Residue replacements in a nanobody designed against ribosomal protein L31e

The target is the 50S ribosomal protein L31e from Thermoprotei: MSGEIKVWRSKIAPTTRGAIFRAKRWFYATFFSKAPEDKREASKRNWTQLARKLVEETNKEGVSDKGGRVIIYYKDEDGVFTPIRAEVEVYVLEPIKTITVPFTEGSETSENISEVEAEIEEE

The starting nanobody, numbered sequentially along its chain, is: EVQLVESGGGLVQPGGSLRLSCAASGFTFSDSDMSWVRQAPGKGLEWVSYIRGKGKLKNYADSVKGRFTISRDNSKNTLYLQMNSLRAEDTASYYCARIPEENNGKVVWGQGTLVTVSS

Predicted structure:
């Protein structure tokens, strides 16, 4: 096998379009914002082709508004994004329950906000 | 170190069957997404089938749907591909692939096993 193939996955998004948007953000952050112009333009051409196909195929399948996750297999060829394949997992999302968290200001001693925020920073 | 060893390839006539195996070590097999990927002579890679570690999803390339079945035995750290109704166009080297959980991680393959379908 020539070249290393890498994988990136979105989290599950409420729509497959949202998952594609998350892939767009990852692409620009990874292969565009820090790259020399010739490499960023080559990568953008490849990304644009992939993104067009993702939108077209999810439209064709009638799943643009379904929950979904995008998974991209790619090579990083000297800083150029070269997609190999992508997958779109499609989900029906069902509510399970609602947890009510009332807020009563000043009724309890609060913990150090830094400790709470550390627990929240998990993606 | 992630290691994958494929076996079960060989020469078979059209319409025949083979079962490929992939012995895995060096990672938590039961959590890992796994794939079978093939490469016909002089051609690019084709993802044949995948099986998720979580969520139990399986999928197949259109070219093999209804003929091939992916499965796994987590107690033996082994991935399988049952290939039925083989055709000449299925001739390829077949690779077991481990798909990393971490984003931007590398796909790891074994050495491959050759399947030749010829009359």
């Amino acid at each position: 096998m020539s070249g290393e193939i890498k994988v990136w996955r979105s989290k599950i998004a409420p729509t497959t379009r949202g998952a594609i948007f998350r892939a767009k953000r990852w692409f620009y952050a990874t292969f565009f914002s820090k790259a020399p112009e010739d490499k960023r333009e080559a990568s953008k051409r490849n990304w644009t082709q992939l993104a067009r196909k993702l939108v077209e195929e999810t439209n064709k399948e009638g799943v643009s508004d379904k929950g979904g996750r995008v998974i991209i297999y790619y090579k990083d060829e000297d800083g150029v994004f070269t997609p190999i394949r992508a997958e779109v997992e499609v989900y029906v999302l069902e509510p399970i329950k609602t947890i009510t968290v009332p807020f009563t200001e000043g009724s309890e001693t609060s913990e150090n906000i830094s400790e709470v925020e550390a627990e929240i920073e998990e993606e | 170190e992630v290691q994958l060893v494929e076996s079960g390839g060989g020469l078979v006539q059209p319409g025949g069957s083979l079962r490929l195996s992939c012995a895995a070590s060096g990672f938590t097999f039961s959590d890992s997404d796994m794939s079978w990927v093939r490469q016909a002579p002089g051609k690019g890679l084709e993802w044949v089938s995948y099986i998720r570690g979580k969520g139990k999803l399986k999928n197949y390339a259109d070219s093999v749907k209804g003929r091939f079945t992916i499965s796994r035995d987590n107690s033996k750290n082994t991935l399988y591909l049952q290939m039925n109704s083989l055709r000449a166009e299925d001739t390829a080297s077949y690779y077991c692939a481990r798909i990393p959980e971490e984003n931007n991680g590398k796909v790891v393959w074994g050495q491959g096993t050759l399947v030749t379908v010829s009359s």

All structures and effects on binding described here are computed predictions, not measurements.

The first mutant takes the starting nanobody as its template and changes aspartate 33 to glutamate, arginine 52 to glutamine and isoleucine 99 to threonine. Asp33 forms a salt bridge with target Arg9, Arg52 pairs with target Glu87 and Glu89, and Ile99 rests against target Val7 and Tyr73. The mutant is inferior by the score. Glu33 reaches target Arg9 and Arg69 but lies near the like charge of Glu89, while Gln52 trades salt bridges for hydrogen bonds. Poorer charge pairing probably outweighs the new polar contacts.

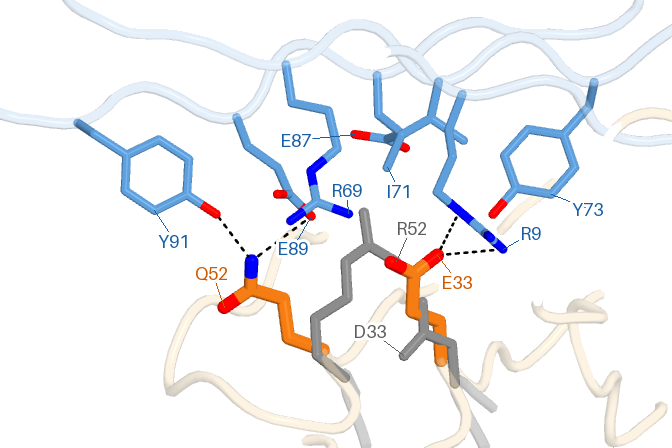
Arginine 52 to glutamine and aspartate 33 to glutamate, with old side chains gray, new ones orange, and target residues including Arg9, Glu87 and Glu89 blue. Throughout, dashed lines are the polar contacts of just the one model drawn; the text goes by what most predictions agree on, which may be fewer bonds.

The second mutant changes leucine 57 to isoleucine, asparagine 104 to phenylalanine, glycine 105 to glutamine and valine 107 to isoleucine. Leu57 touches target Glu89, while the other three, in CDR3, form backbone hydrogen bonds with target Val7 or Ile5. By the score it is far inferior, and no reliable complex is predicted. Larger side chains may disturb that backbone pairing.

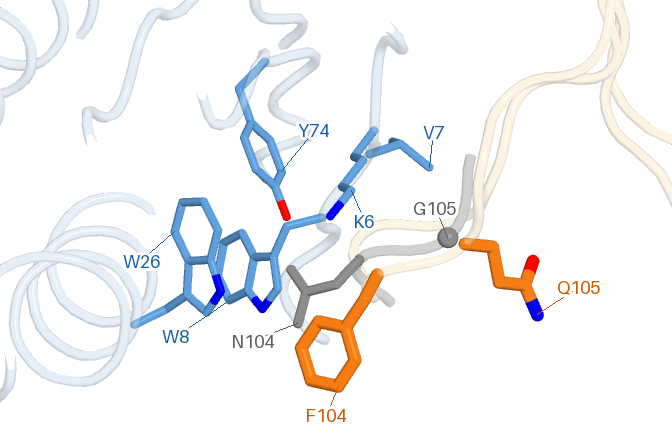
Asparagine 104 to phenylalanine and glycine 105 to glutamine, overlaid on the template's pose near target Val7, Trp26 and Tyr74.

Next come tyrosine 50 to glycine, asparagine 103 to lysine and valine 107 to threonine. On the target, these positions respectively contact Glu87, the Trp8 and Arg9 pair, and the Ile5 and Tyr73 pair. The result is far inferior by the score, with no dependable placement. One possible cost is threonine's hydroxyl on a largely nonpolar patch.

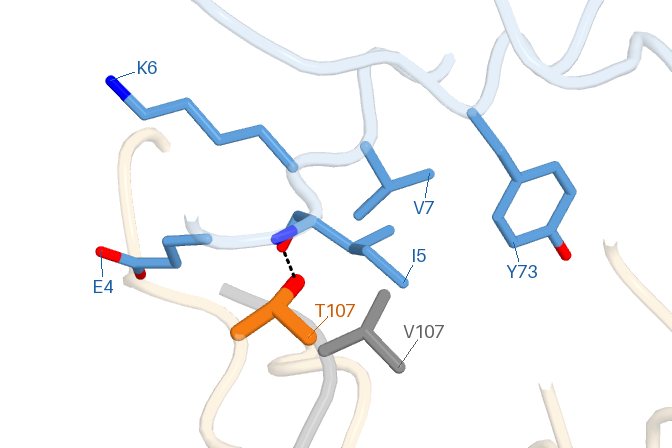
Valine 107 to threonine, beside target Ile5, Val7 and Tyr73.

The fourth mutant combines aspartate 33 to glutamine, glycine 55 to asparagine, lysine 106 to serine and valine 107 to isoleucine. Asp33 and Lys106 pair with target Arg9 and Glu4 respectively, Val107 lies against target Ile5 and Tyr73, and Gly55 has no consistent partner. This mutant is superior by the score and becomes the template. Gln33 hydrogen-bonds to target Tyr73 and Ser106 to target Glu4, while Ile107 additionally reaches target Val7. Fuller hydrophobic packing may help, although the same isoleucine does not rescue the second mutant.

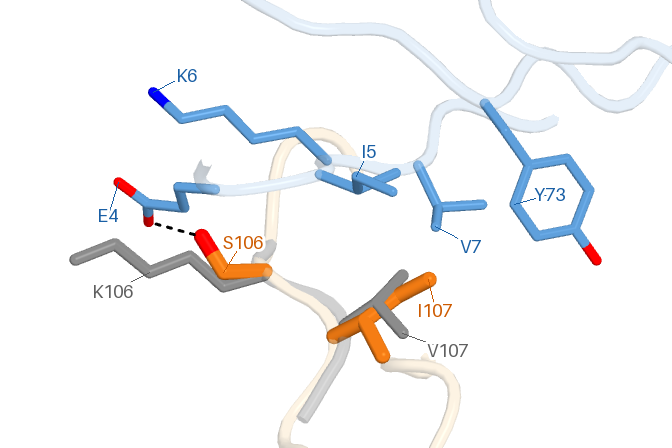
Valine 107 to isoleucine and lysine 106 to serine, with target Glu4, Ile5, Val7 and Tyr73.

The fifth mutant changes asparagine 103 to tryptophan, asparagine 104 to arginine and isoleucine 107 to leucine. Asn103 hydrogen-bonds to the backbone of target Arg9, Asn104 bonds to target Val7, Trp26 and Tyr74, and Ile107 covers the nonpolar patch. It proves far inferior by the score, and its binding mode is unresolved. The bulkier residues may not fit along the target strand.

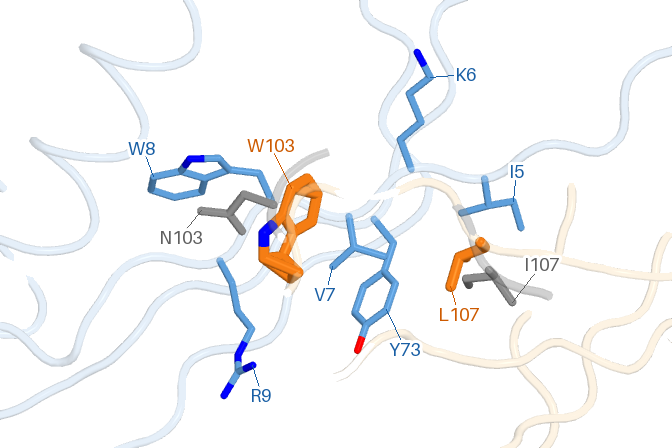
Asparagine 103 to tryptophan and isoleucine 107 to leucine, near target Ile5, Trp8 and Arg9.

Isoleucine 99 to glutamate, glycine 105 to glutamate and isoleucine 107 to tyrosine follow. Both isoleucines touch target Val7 and Tyr73, and the glycine pairs with the Val7 backbone. By the score, this mutant is far inferior. No trustworthy pose emerges, but burying charge against nonpolar residues is a plausible penalty.

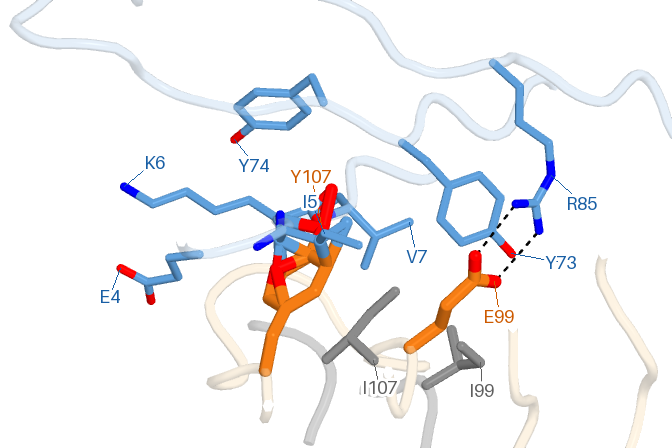
Isoleucine 107 to tyrosine and isoleucine 99 to glutamate, with target Ile5, Val7 and Tyr73.

The seventh mutant carries tyrosine 50 to leucine, arginine 52 to tyrosine, asparagine 103 to threonine and glycine 105 to proline. In the template, Tyr50 grazes target Glu87, Arg52 pairs with target Glu89, and the other two follow the target strand from Val7 to Arg9. It is far inferior by the score and cannot be placed reliably. Proline lacks an amide hydrogen and could disrupt strand pairing, while tyrosine cannot form arginine's salt bridge.

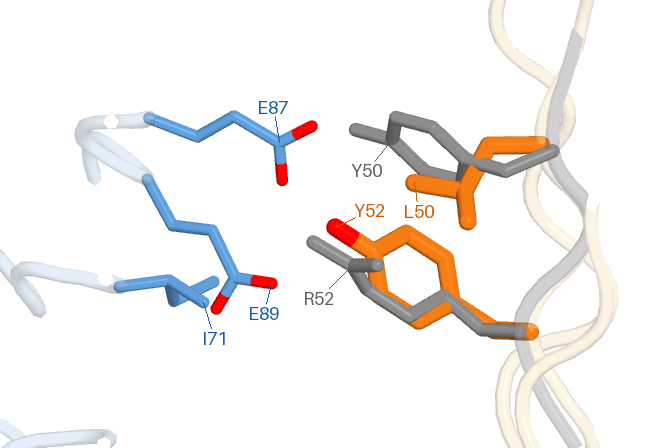
Arginine 52 to tyrosine and tyrosine 50 to leucine, overlaid on the template's pose near target Ile71, Glu87 and Glu89.

In the eighth mutant, arginine 52 to tyrosine accompanies asparagine 103 to isoleucine and serine 106 to histidine. Arg52 contacts target Glu89, Asn103 target Trp8 and Arg9, and Ser106 target Glu4. The combination is far inferior by the score. Its pose is uncertain even with nanobody Gly105 and Ile107 intact, suggesting that at least one of these polar residues matters too.

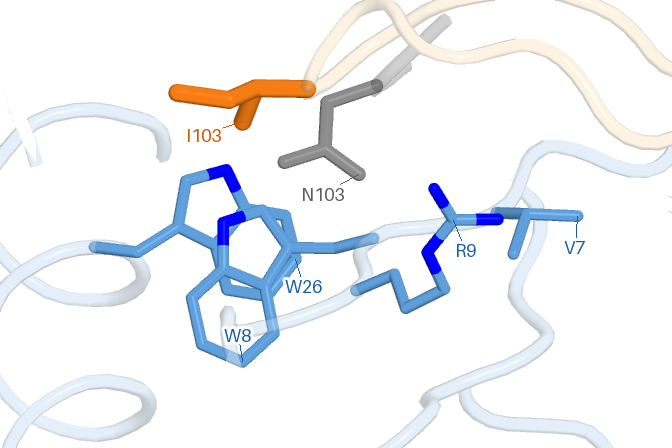
Asparagine 103 to isoleucine, beside target Trp8, Arg9 and Trp26.

The ninth mutant changes glutamate 102 to arginine, asparagine 103 to aspartate, serine 106 to glycine and isoleucine 107 to arginine. Glu102 only brushes target Val7, whereas the others line the target from Glu4 to Arg9. This design is far inferior by the score and yields no convincing complex. Arginine probably suits the nonpolar surroundings of position 107 poorly.

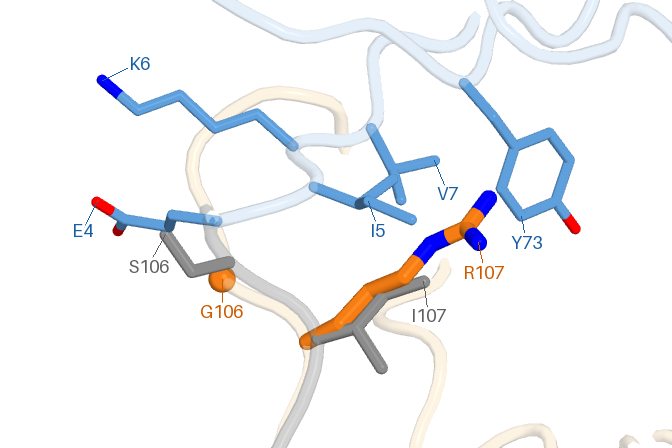
Isoleucine 107 to arginine and serine 106 to glycine, overlaid on the template's pose near target Glu4, Ile5 and Tyr73.

The tenth mutant changes glutamine 33 to aspartate, lysine 56 to glycine and asparagine 104 to glycine. Gln33 hydrogen-bonds to target Tyr73, Lys56 makes no lasting contact, and Asn104 bonds to target Val7, Trp26 and Tyr74. Superior by the score, it becomes the template. Asp33 regains its salt bridge with target Arg9, and Gly104 keeps only the backbone bond to target Val7. The asparagine side chain thus appears dispensable, though the gain cannot be assigned to one replacement.

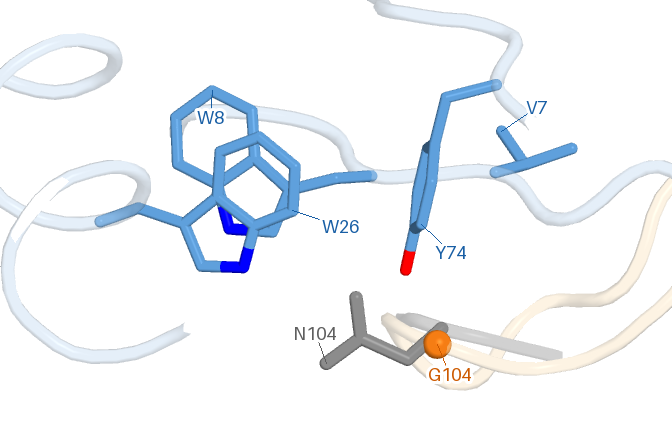
Asparagine 104 to glycine, with target Val7, Trp26 and Tyr74.

The next replacements are aspartate 33 to tyrosine, arginine 52 to tyrosine, glutamate 102 to phenylalanine and glycine 105 to leucine. The first two positions form salt bridges to target Arg9, Glu87 and Glu89, and the others meet target Val7. By the score the mutant is far inferior. Both tyrosines make only glancing contacts, whereas Leu105 keeps its backbone bond, so the lost salt bridges are a likely contributor.

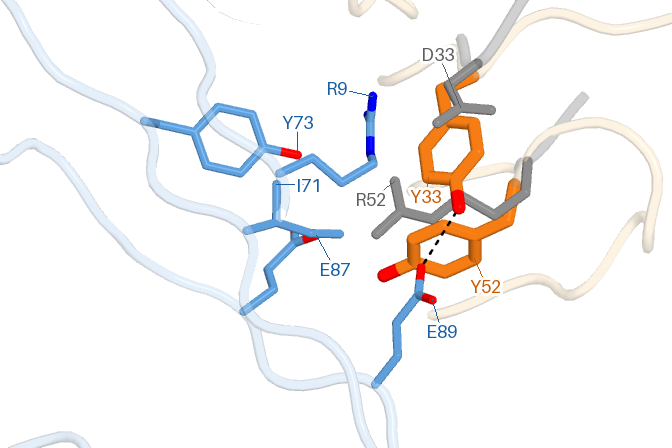
Arginine 52 to tyrosine and aspartate 33 to tyrosine, near target Arg9, Glu87 and Glu89.

The twelfth mutant changes aspartate 31 to glutamate, aspartate 33 to glutamine and tyrosine 50 to aspartate. Asp31 has no regular partner, Asp33 pairs with target Arg9, and Tyr50 leans on target Glu87. It is superior by the score and is carried forward as the template. Gln33 now hydrogen-bonds to both Arg9 and Tyr73 of the target. However, Asp50 sits near target Glu87 and nanobody Arg52 near target Arg9, both like-charge pairs, so the contacts do not fully explain the gain.

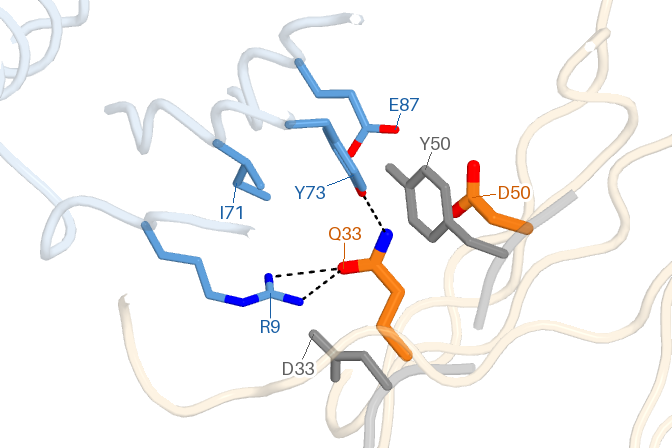
Aspartate 33 to glutamine and tyrosine 50 to aspartate, with target Arg9, Tyr73 and Glu87.

The thirteenth mutant combines arginine 52 to isoleucine, glycine 105 to aspartate, serine 106 to aspartate and isoleucine 107 to leucine. Arg52 bridges target Glu87 and Glu89, while the others contact target Glu4, Ile5, Val7 and Tyr73. The outcome is far inferior by the score, without a well-defined pose. Removing a positive charge and adding acids near target Glu4 probably worsens the electrostatic match.

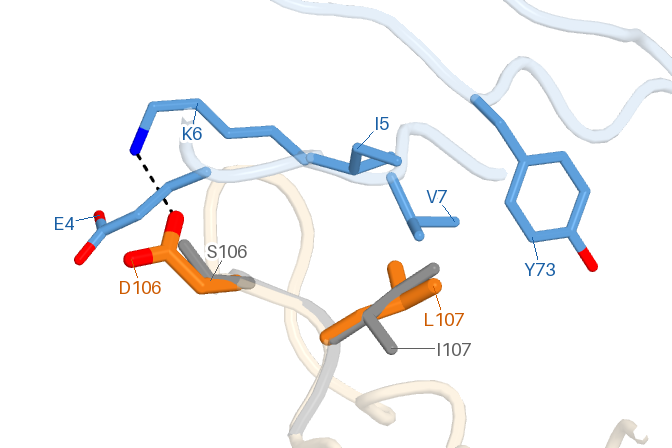
Isoleucine 107 to leucine and serine 106 to aspartate, beside target Glu4, Ile5 and Tyr73.

Another mutant changes glutamine 33 to aspartate, aspartate 50 to tyrosine, lysine 54 to aspartate and glutamate 101 to glutamine. Gln33 bonds to target Arg9 and Tyr73, Asp50 neighbours target Glu87, Lys54 lacks a stable contact, and Glu101 forms a salt bridge with target Arg9. It is inferior by the score. Asp33 and Tyr50 recover their earlier contacts, while Gln101 holds target Arg9 only through a backbone hydrogen bond. Either the reversions or the charge changes at 54 and 101 could be responsible.

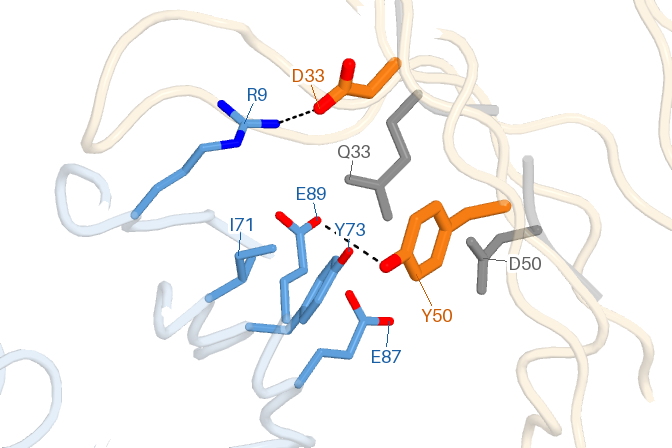
Glutamine 33 to aspartate and aspartate 50 to tyrosine, with target Arg9, Tyr73 and Glu87.

The fifteenth mutant carries glutamate 101 to glutamine, glycine 105 to valine and isoleucine 107 to glutamate. These positions respectively engage the target's Arg9, Val7 backbone and nonpolar patch. By the score it is far inferior, and its placement is unreliable. A branched residue at 105 and a charge at 107 may both hinder close pairing.

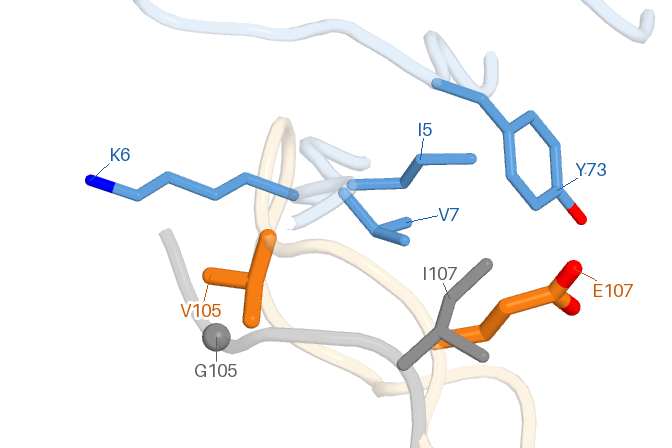
Isoleucine 107 to glutamate and glycine 105 to valine, overlaid on the template's pose near target Ile5, Val7 and Tyr73.

The best design is the twelfth mutant, which is far superior to the start by the score and has a confidently predicted interface. It differs from the start by Glu31, Gln33, Asp50, Asn55, Gly56, Gly104, Ser106 and Ile107, and its sequence is: EVQLVESGGGLVQPGGSLRLSCAASGFTFSESQMSWVRQAPGKGLEWVSDIRGKNGLKNYADSVKGRFTISRDNSKNTLYLQMNSLRAEDTASYYCARIPEENGGSIVWGQGTLVTVSS

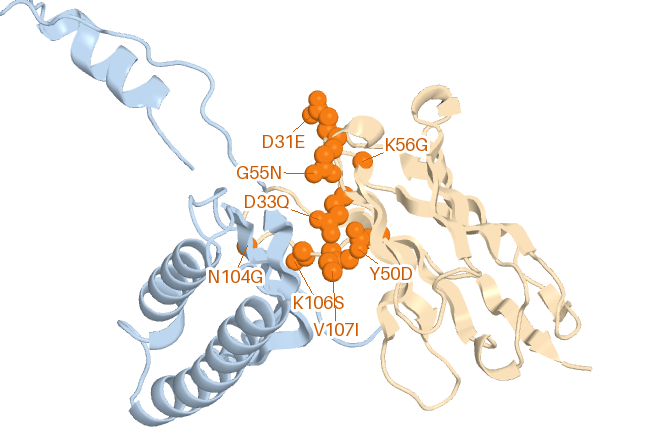
The final complex, with the target pale blue, the nanobody pale orange and side chains that differ from the start as orange spheres.

The predictions favor a binder whose CDR3 backbone, at positions 104, 105 and 107, pairs with target Val7 and Ile5, with isoleucines at 99 and 107 covering the target's Ile5, Val7 and Tyr73 patch. Around this core, they favor Arg52 facing target Glu87 and Glu89, and Glu101 and Asn103 engaging target Arg9. Binder position 33 accepts glutamine or aspartate, 104 glycine or asparagine, and 106 serine or lysine opposite target Glu4. The predictions argue against polar, charged or aromatic residues at 107, and against replacing binder Arg52, Asn103 or Gly105. Every mutant with such a change is inferior by the score, although each carries several replacements, so these individual preferences remain inferences.